Biochemist: The target is a SufE family protein from Ferrovibrio, and the sequence shown may be only one domain of it. SufE proteins help deliver sulfur for building iron-sulfur clusters. The binder is a minibinder of 67 residues.
Target sequence: MSEADIRAVQDEIIEDFGTFDDWMDRYRFLIDLGRGLPPYPDELRTDDWRVKGCINRAWLHGEARDGRVYYQASSESEIVAGLIALLLKVYSGRTPQEIVDTPPEFLQKIGVWENITSNRINGLNGMIALIQAVAKAELKAA
Starting binder sequence: SDEEEDEAYARMLMRPLRRIVAAYFKKNPGEKTPASPRRALRMMKEITEEMVEVKKEKRDKRKAAQQ

This is the structural model for those sequences.
Amino acid sequence: MSEADIRAVQDEIIEDFGTFDDWMDRYRFLIDLGRGLPPYPDELRTDDWRVKGCINRAWLHGEARDGRVYYQASSESEIVAGLIALLLKVYSGRTPQEIVDTPPEFLQKIGVWENITSNRINGLNGMIALIQAVAKAELKAA
Amino acid sequence: SDEEEDEAYARMLMRPLRRIVAAYFKKNPGEKTPASPRRALRMMKEITEEMVEVKKEKRDKRKAAQQ
């Protein structure tokens, strides 16, 4: 077992954010999630793993192991790190097919797209693109 | 002015920060919080700046749509 269903994890995130009425409180929850990210390996702070479109420095690395894709990430911005942490809760440890088949619909439902700046939107799209690209490459190699 | 409005909004957001932070961590007693007030203030400043900028962007979009 080890992991809840990928859609169930999204539903869980939607419920958690639903307990807060105020985006101030939602941002605090988001930043707290980002502070729980494990340390990112210094040797992976390279342009290949740099998140495109993100003004703040951010790195997101993905690697396939035993039929699943595992992601690591870091950012200078606590808000960006929080957004990364949400994506990793959903996608890390999943099969490439699960990742490709499951767009991050929870982001719309918790109101992220309407409540972050355009710079953050660009960075978030870059994160999603990189997550998907690794999964898609793994599917083609299989 | 728009600038005065944005400053007032930022002040409004920052005013209750300590009460909100304390309430959050009371609800999450096992949470590893920053011991330093500097970390707490940095978090809240980043949030405030983001929320103010989102407000500005929405205002700018409304003005552009009226042209």
What does the site on the target look like?

Structural biologist: It is mostly helical and chemically mixed. The target's W23, M24, Y27 and I31 offer a greasy strip, with I79 adding to it further along. Around them sit positive charges (R28, R35, R120) and negative ones (D22, D32, E78). A loop and helix start running from E114 to S118 supplies polar groups and exposed backbone. The binder lays two helices here: helix 1 reaches M24 and R28, while helix 2 runs the length of the site. All of this is modelled, poses and outcomes alike, so a real experiment could disagree with any binding effect we discuss.

Biochemist: Start on helix 1 with V21T. The binder's V21 sits at the rim and only grazes the target's R28. What is the impact of this swap on binding strength?

Structural biologist: Predicted binding strength is essentially unaffected, so the running best stays as it is. T21 grazes R28 just as V21 did. The two side chains are similar in size, and with so little contact at stake, the added hydroxyl probably has nothing to change.

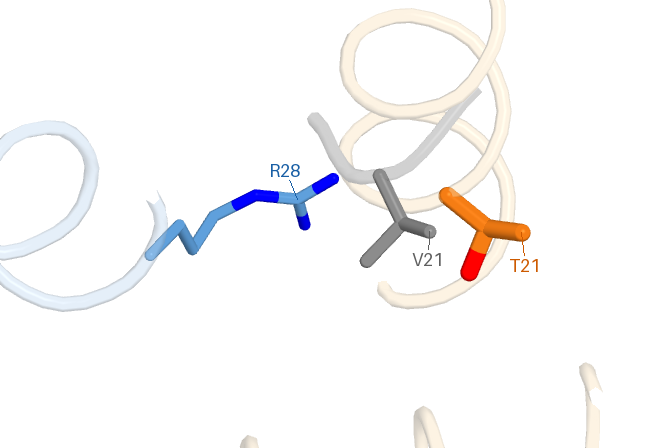
Close-up of V21T, with the old side chain in gray, the new one in orange and the target's R28 in blue. Here and below, any dashes link polar atoms that lie close in one sampled model; the discussion ignores those that don't recur across predictions.

Biochemist: Next, E50F in the middle of helix 2. The binder's E50 makes a salt bridge with the target's R120, hydrogen-bonds to T117 through both its side chain and its backbone, and packs against Y27 and I79. Does E50F sacrifice binding strength?

Structural biologist: Yes, the model expects strength to be sacrificed, and E50 stays. F50 can't be placed reliably, so its contacts can't be read. The likely reason is charge: phenylalanine has none to offer R120.

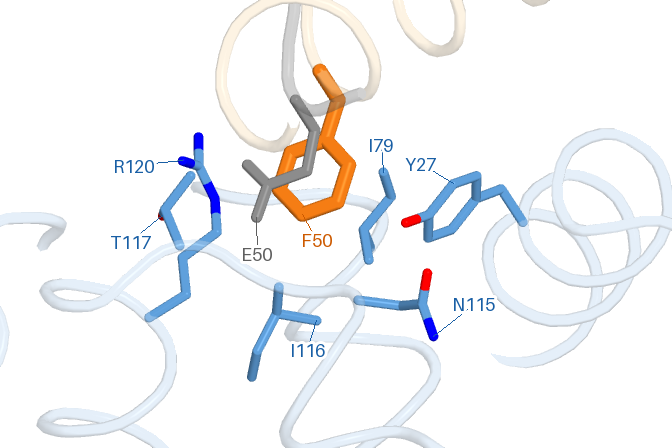
Close-up of E50F with the target's Y27, I79, N115, I116, T117 and R120.

Biochemist: The same position again, with a smaller greasy residue: E50V. The starting contacts are the same, namely the R120 salt bridge, the T117 hydrogen bonds and the packing on Y27 and I79. If this swap were made, would binding suffer?

Structural biologist: Yes, binding is predicted to suffer, and the running best is unchanged. V50 has no dependable placement either. Valine is much smaller than phenylalanine but equally uncharged, which fits the idea that losing the partner for R120 is what matters.

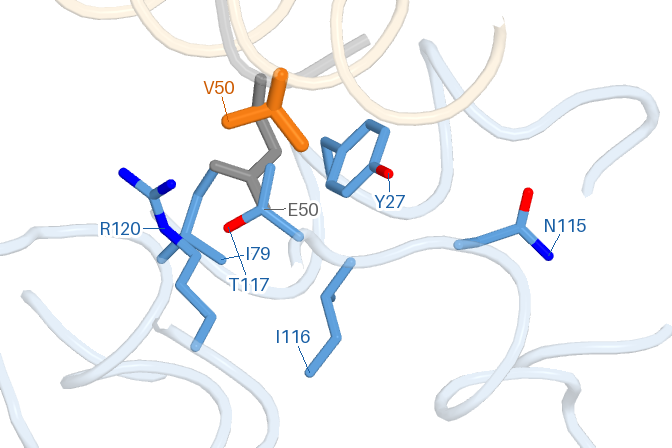
Close-up of E50V with the target's Y27, I79, N115, I116, T117 and R120.

Biochemist: Now one turn earlier on helix 2, E46L. The binder's E46 pairs with R120, hydrogen-bonds to S77 and to the backbone of E78 and I79, and packs on those last two. It also sits close to E78, a like charge. In which direction does binding move?

Structural biologist: There is no directional change in the prediction, so E46 is kept. L46 gives up the polar contacts and retains packing on the target's I79. Perhaps that greasy contact, along with relief from E78's like charge, offsets what is lost.

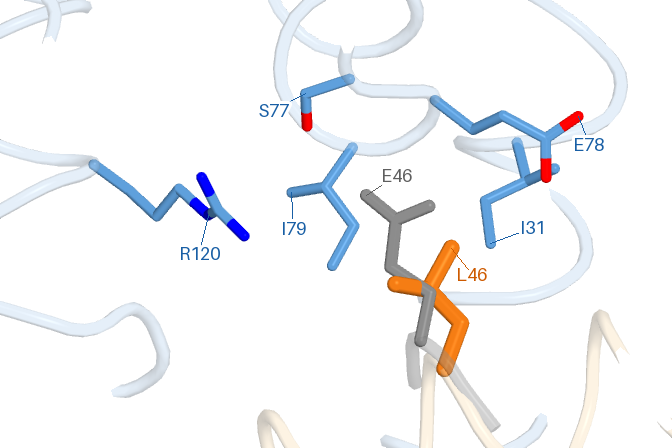
Close-up of E46L with the target's I31, S77, E78, I79 and R120.

Biochemist: Back to position 50 for E50L. The old residue is still the glutamate that bridges to R120, bonds to T117 and packs on Y27 and I79. Rank E50L against the running best: which binds more strongly?

Structural biologist: The running best is predicted to bind more strongly, by a wide margin, and it stands. L50 has no trustworthy position in the model. Like the other greasy residues tried here, leucine cannot answer R120's charge. Why it ranks so low, the contacts don't say.

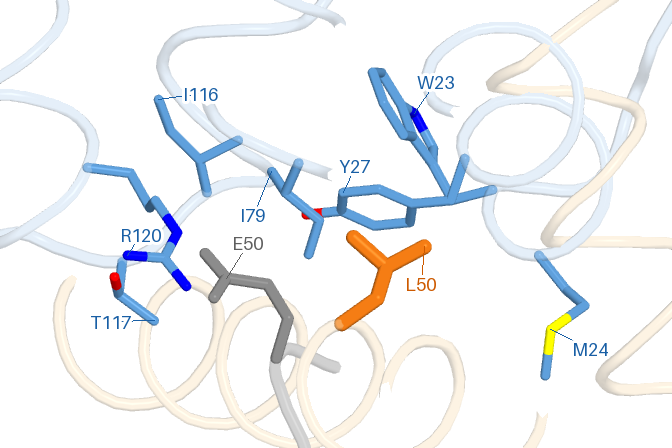
Close-up of E50L, laid onto the earlier design's pose, with the target's W23, M24, Y27, I79, I116, T117 and R120.

Biochemist: Further down helix 2 comes E57M. The binder's E57 packs on T117 and S118 and hydrogen-bonds to S118, both side chain and backbone. What does the swap do to binding strength?

Structural biologist: Binding strength is predicted to decrease, so E57 remains. M57 isn't confidently positioned. Methionine is a reasonable match in length, but it is a poor hydrogen-bonding partner, and this patch of the target is polar.

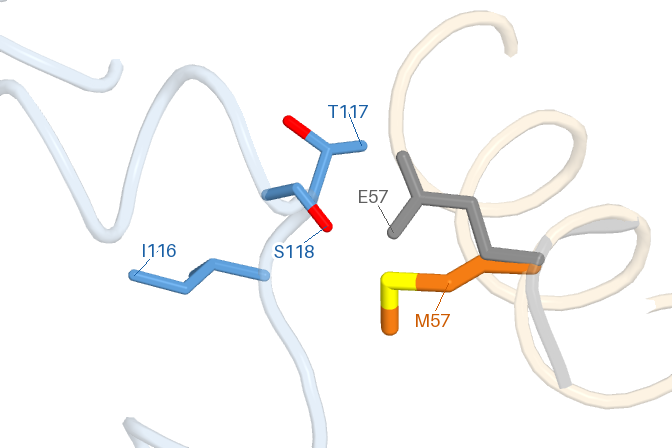
Close-up of E57M with the target's I116, T117 and S118.

Biochemist: Position 46 again, this time reversing the charge: E46K. The glutamate there still pairs with R120 and hydrogen-bonds around S77, E78 and I79. Does E46K sacrifice binding strength?

Structural biologist: Yes, some strength is predicted to be lost, and the running best keeps E46. The model is unsure where K46 goes. A positive charge near R120 would be repelled, which may be why lysine fares worse here than neutral leucine. The negative E78 is also nearby, so that reading is tentative.

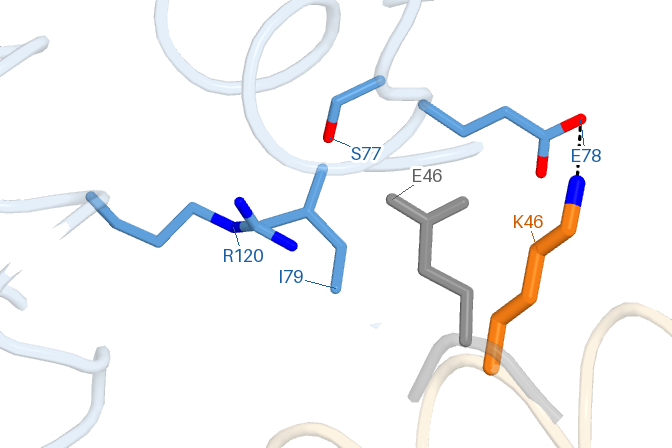
Close-up of E46K with the target's S77, E78, I79 and R120.

Biochemist: A double swap near the start of helix 2: R39Y/M43R. The binder's R39 lies close to the target's R35, a like charge, and M43 packs on I31. Would binding suffer if both were made?

Structural biologist: Yes, it is expected to suffer, and neither swap is carried forward. Neither new side chain has a clear placement. M43R sets a charged group where a greasy one met I31, which could be costly, but the two swaps came together and the blame can't be divided.

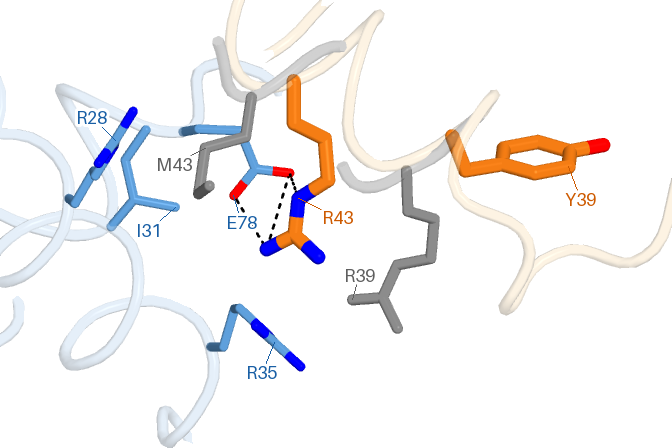
Close-up of M43R and R39Y with the target's R28, I31, R35 and E78.

Biochemist: On to P16K in helix 1. The binder's P16 makes no steady contact with the target. Which way does binding go?

Structural biologist: Upward: binding is predicted to improve, and P16K joins the running best. K16 forms a salt bridge with the target's D22 and packs on M24. There is a price, as M44 loses its packing on M24 and R28, and I47 its packing on M24. The new pairing of opposite charges probably outweighs that.

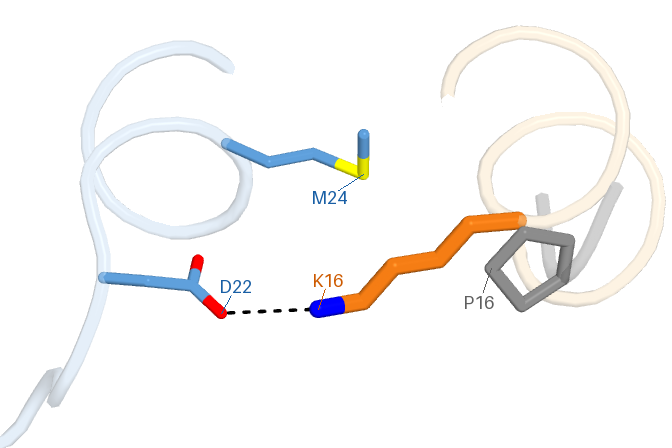
Close-up of P16K with the target's D22 and M24.

Biochemist: With K16 in place, take A10R/E50D. The binder's A10, in helix 1, has no steady target contact. E50 still bridges to R120, bonds to T117 and packs on Y27 and I79. Which ranks higher, this variant or the running best?

Structural biologist: The variant is predicted to be the stronger binder, so both swaps are carried forward. R10 still touches nothing steadily. D50 keeps the salt bridge with R120 and the packing on Y27, I79 and T117, but not the hydrogen bonds to T117. Aspartate is shorter than glutamate with the same charge, which may be enough here. The gain itself can't be assigned to either swap.

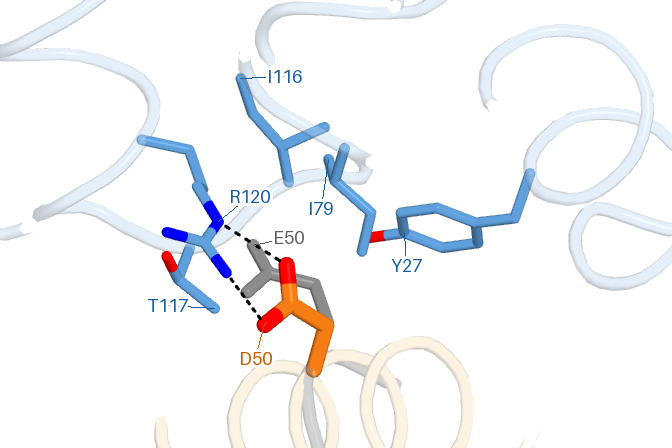
Close-up of E50D with the target's Y27, I79, I116, T117 and R120.

Biochemist: Now R39A alone. In the running best, the binder's R39 packs on the target's R35, and its backbone hydrogen-bonds to that same residue. What is the impact on binding strength?

Structural biologist: Binding strength is predicted to decrease, and R39 stays. A39 keeps the backbone hydrogen bond but not the packing. Elsewhere, T33 gains contact with D32, while E46 loses packing on S77 and D50 on T117. Alanine is probably too short to cover R35, so arginine's bulk seems to count for more than its like charge.

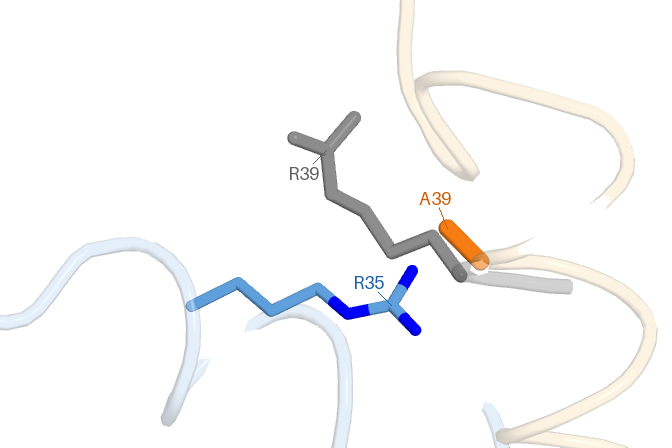
Close-up of R39A with the target's R35.

Biochemist: Another pair on helix 2: E46R/V54L. The binder's E46 bridges to R120 and hydrogen-bonds to S77 and to the backbone of E78 and I79, while V54 packs on N115, I116 and T117. Does this pair sacrifice binding strength?

Structural biologist: Yes, and heavily, according to the prediction, so both old residues stay. Neither R46 nor L54 is placed with any certainty. Arginine would bring a positive charge toward R120, as lysine did at this position, but V54L may share the damage and nothing here separates them.

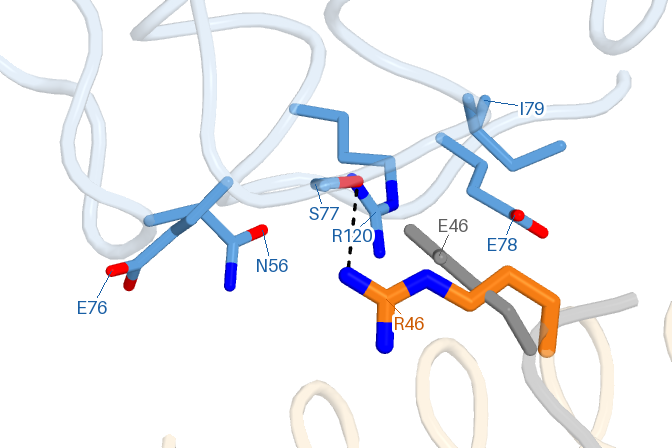
Close-up of E46R with the target's N56, E76, S77, E78, I79 and R120.

Biochemist: Toward the end of helix 2, E53W/K58E. The binder's E53 packs on T117, and K58 makes only slight contact with E114 and N115. Would binding suffer with both swaps?

Structural biologist: Yes, it is predicted to suffer badly, and the running best is unchanged. The new side chains have no settled positions. K58E would put a negative charge near the target's E114, a likely source of repulsion, though the bulky W53 could be just as responsible.

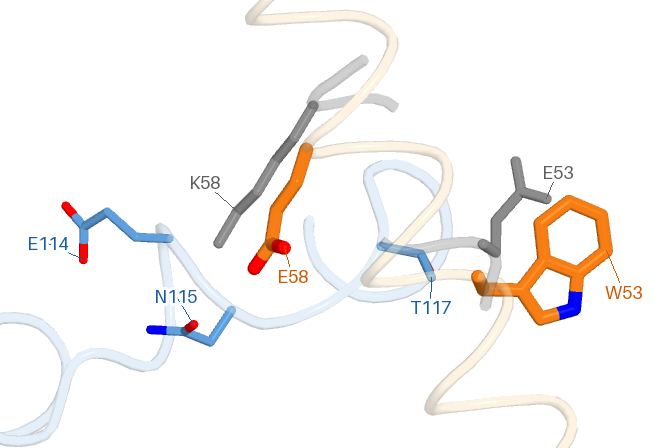
Close-up of E53W and K58E, laid onto the earlier design's pose, with the target's E114, N115 and T117.

Biochemist: Helix 1 again, with L13M, one greasy residue for another. The binder's L13 packs on the target's M24. What direction does binding take?

Structural biologist: Sharply downward, by the prediction, and L13 is kept. Yet M13 still packs on M24, so the contacts do not account for so large a drop.

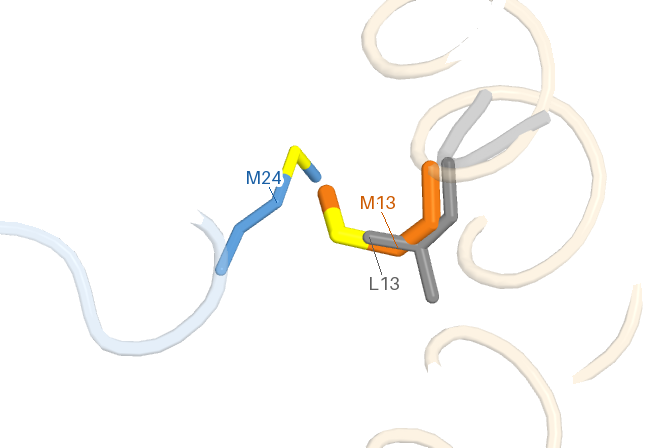
Close-up of L13M with the target's M24.

Biochemist: Then P37L, near the start of helix 2. The binder's P37 has no steady contact with the target. How does P37L rank against the running best?

Structural biologist: The variant is predicted to bind much more strongly, and P37L is carried forward. L37 doesn't touch the target either, and E46 even loses its salt bridge with R120, so the contacts don't explain the gain. Leucine generally suits a helix better than proline, so the benefit may lie in the binder's own fold.

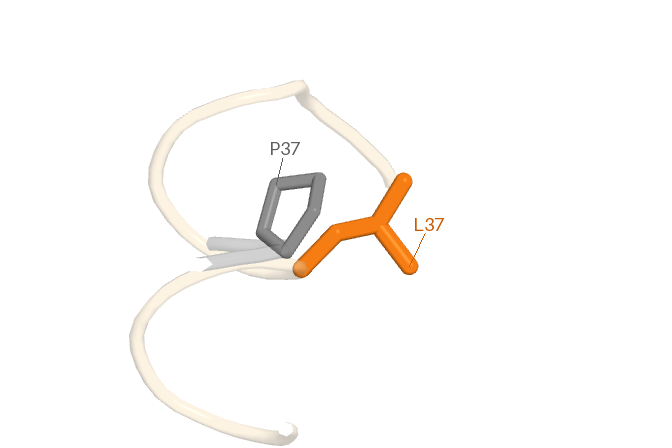
Close-up of P37L, with no target residue close enough to be drawn.

Biochemist: Next, E49D/K63R, both on helix 2. Neither of the binder's old residues has a steady target contact. What is the impact on binding strength?

Structural biologist: Predicted binding strength is unaffected, and the running best stands. D49 and R63 also stay clear of the target. Each swap preserves its charge, so little change is unsurprising.

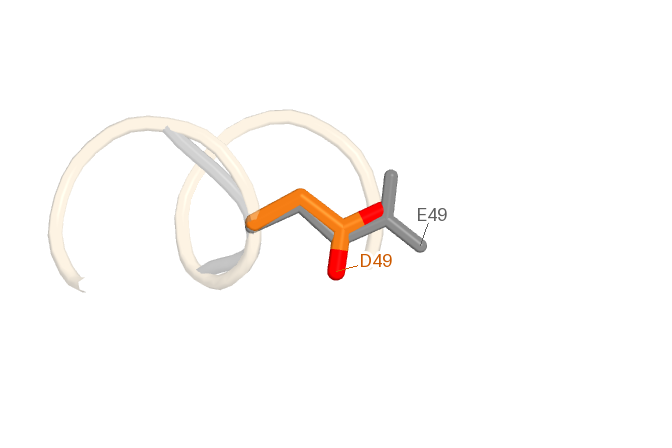
Close-up of E49D, with no target residue close enough to be drawn.

Biochemist: That is the last step. Which design finishes as the overall best?

Structural biologist: The one carrying A10R, P16K, P37L and E50D, predicted to bind far more strongly than the start.
Final binder sequence: SDEEEDEAYRRMLMRKLRRIVAAYFKKNPGEKTPASLRRALRMMKEITEDMVEVKKEKRDKRKAAQQ

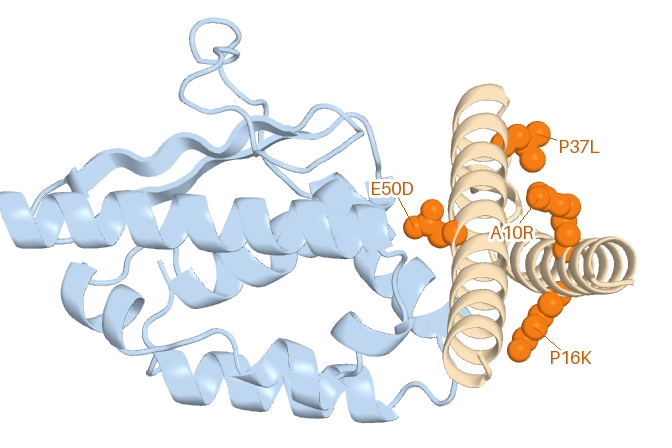
The whole final complex, with the target in pale blue, the binder in pale orange and the side chains that differ from the start as orange spheres.

Biochemist: So what does this target want from a binder?

Structural biologist: The predictions favor a greasy core with well-placed charges around it. On the binder, L13, M43, I47 and M51 cover the target's W23, M24, Y27 and I31. Leucine is strongly preferred over methionine at 13, even though the contacts don't show why. M43 was tested only alongside R39Y, so its own importance is less certain.

Biochemist: And the charged positions?

Structural biologist: Position 50 wants an acid facing R120. Three greasy replacements all lose, while aspartate is accepted in a winning pair. Position 16 favors lysine, which reaches D22. At 39, a long arginine beats alanine against R35. Position 46 tolerates leucine as well as glutamate, but lysine loses, and arginine does too in company with V54L, so avoid positive charge there. Position 57 favors glutamate over methionine beside S118.

Biochemist: What about the rest?

Structural biologist: Keep V54, E53 and K58 as they are, with some doubt, since each was changed only as part of a losing pair. V21, at the rim, gives little either way. And don't ignore residues away from the target: P37L brings a large predicted gain without touching it.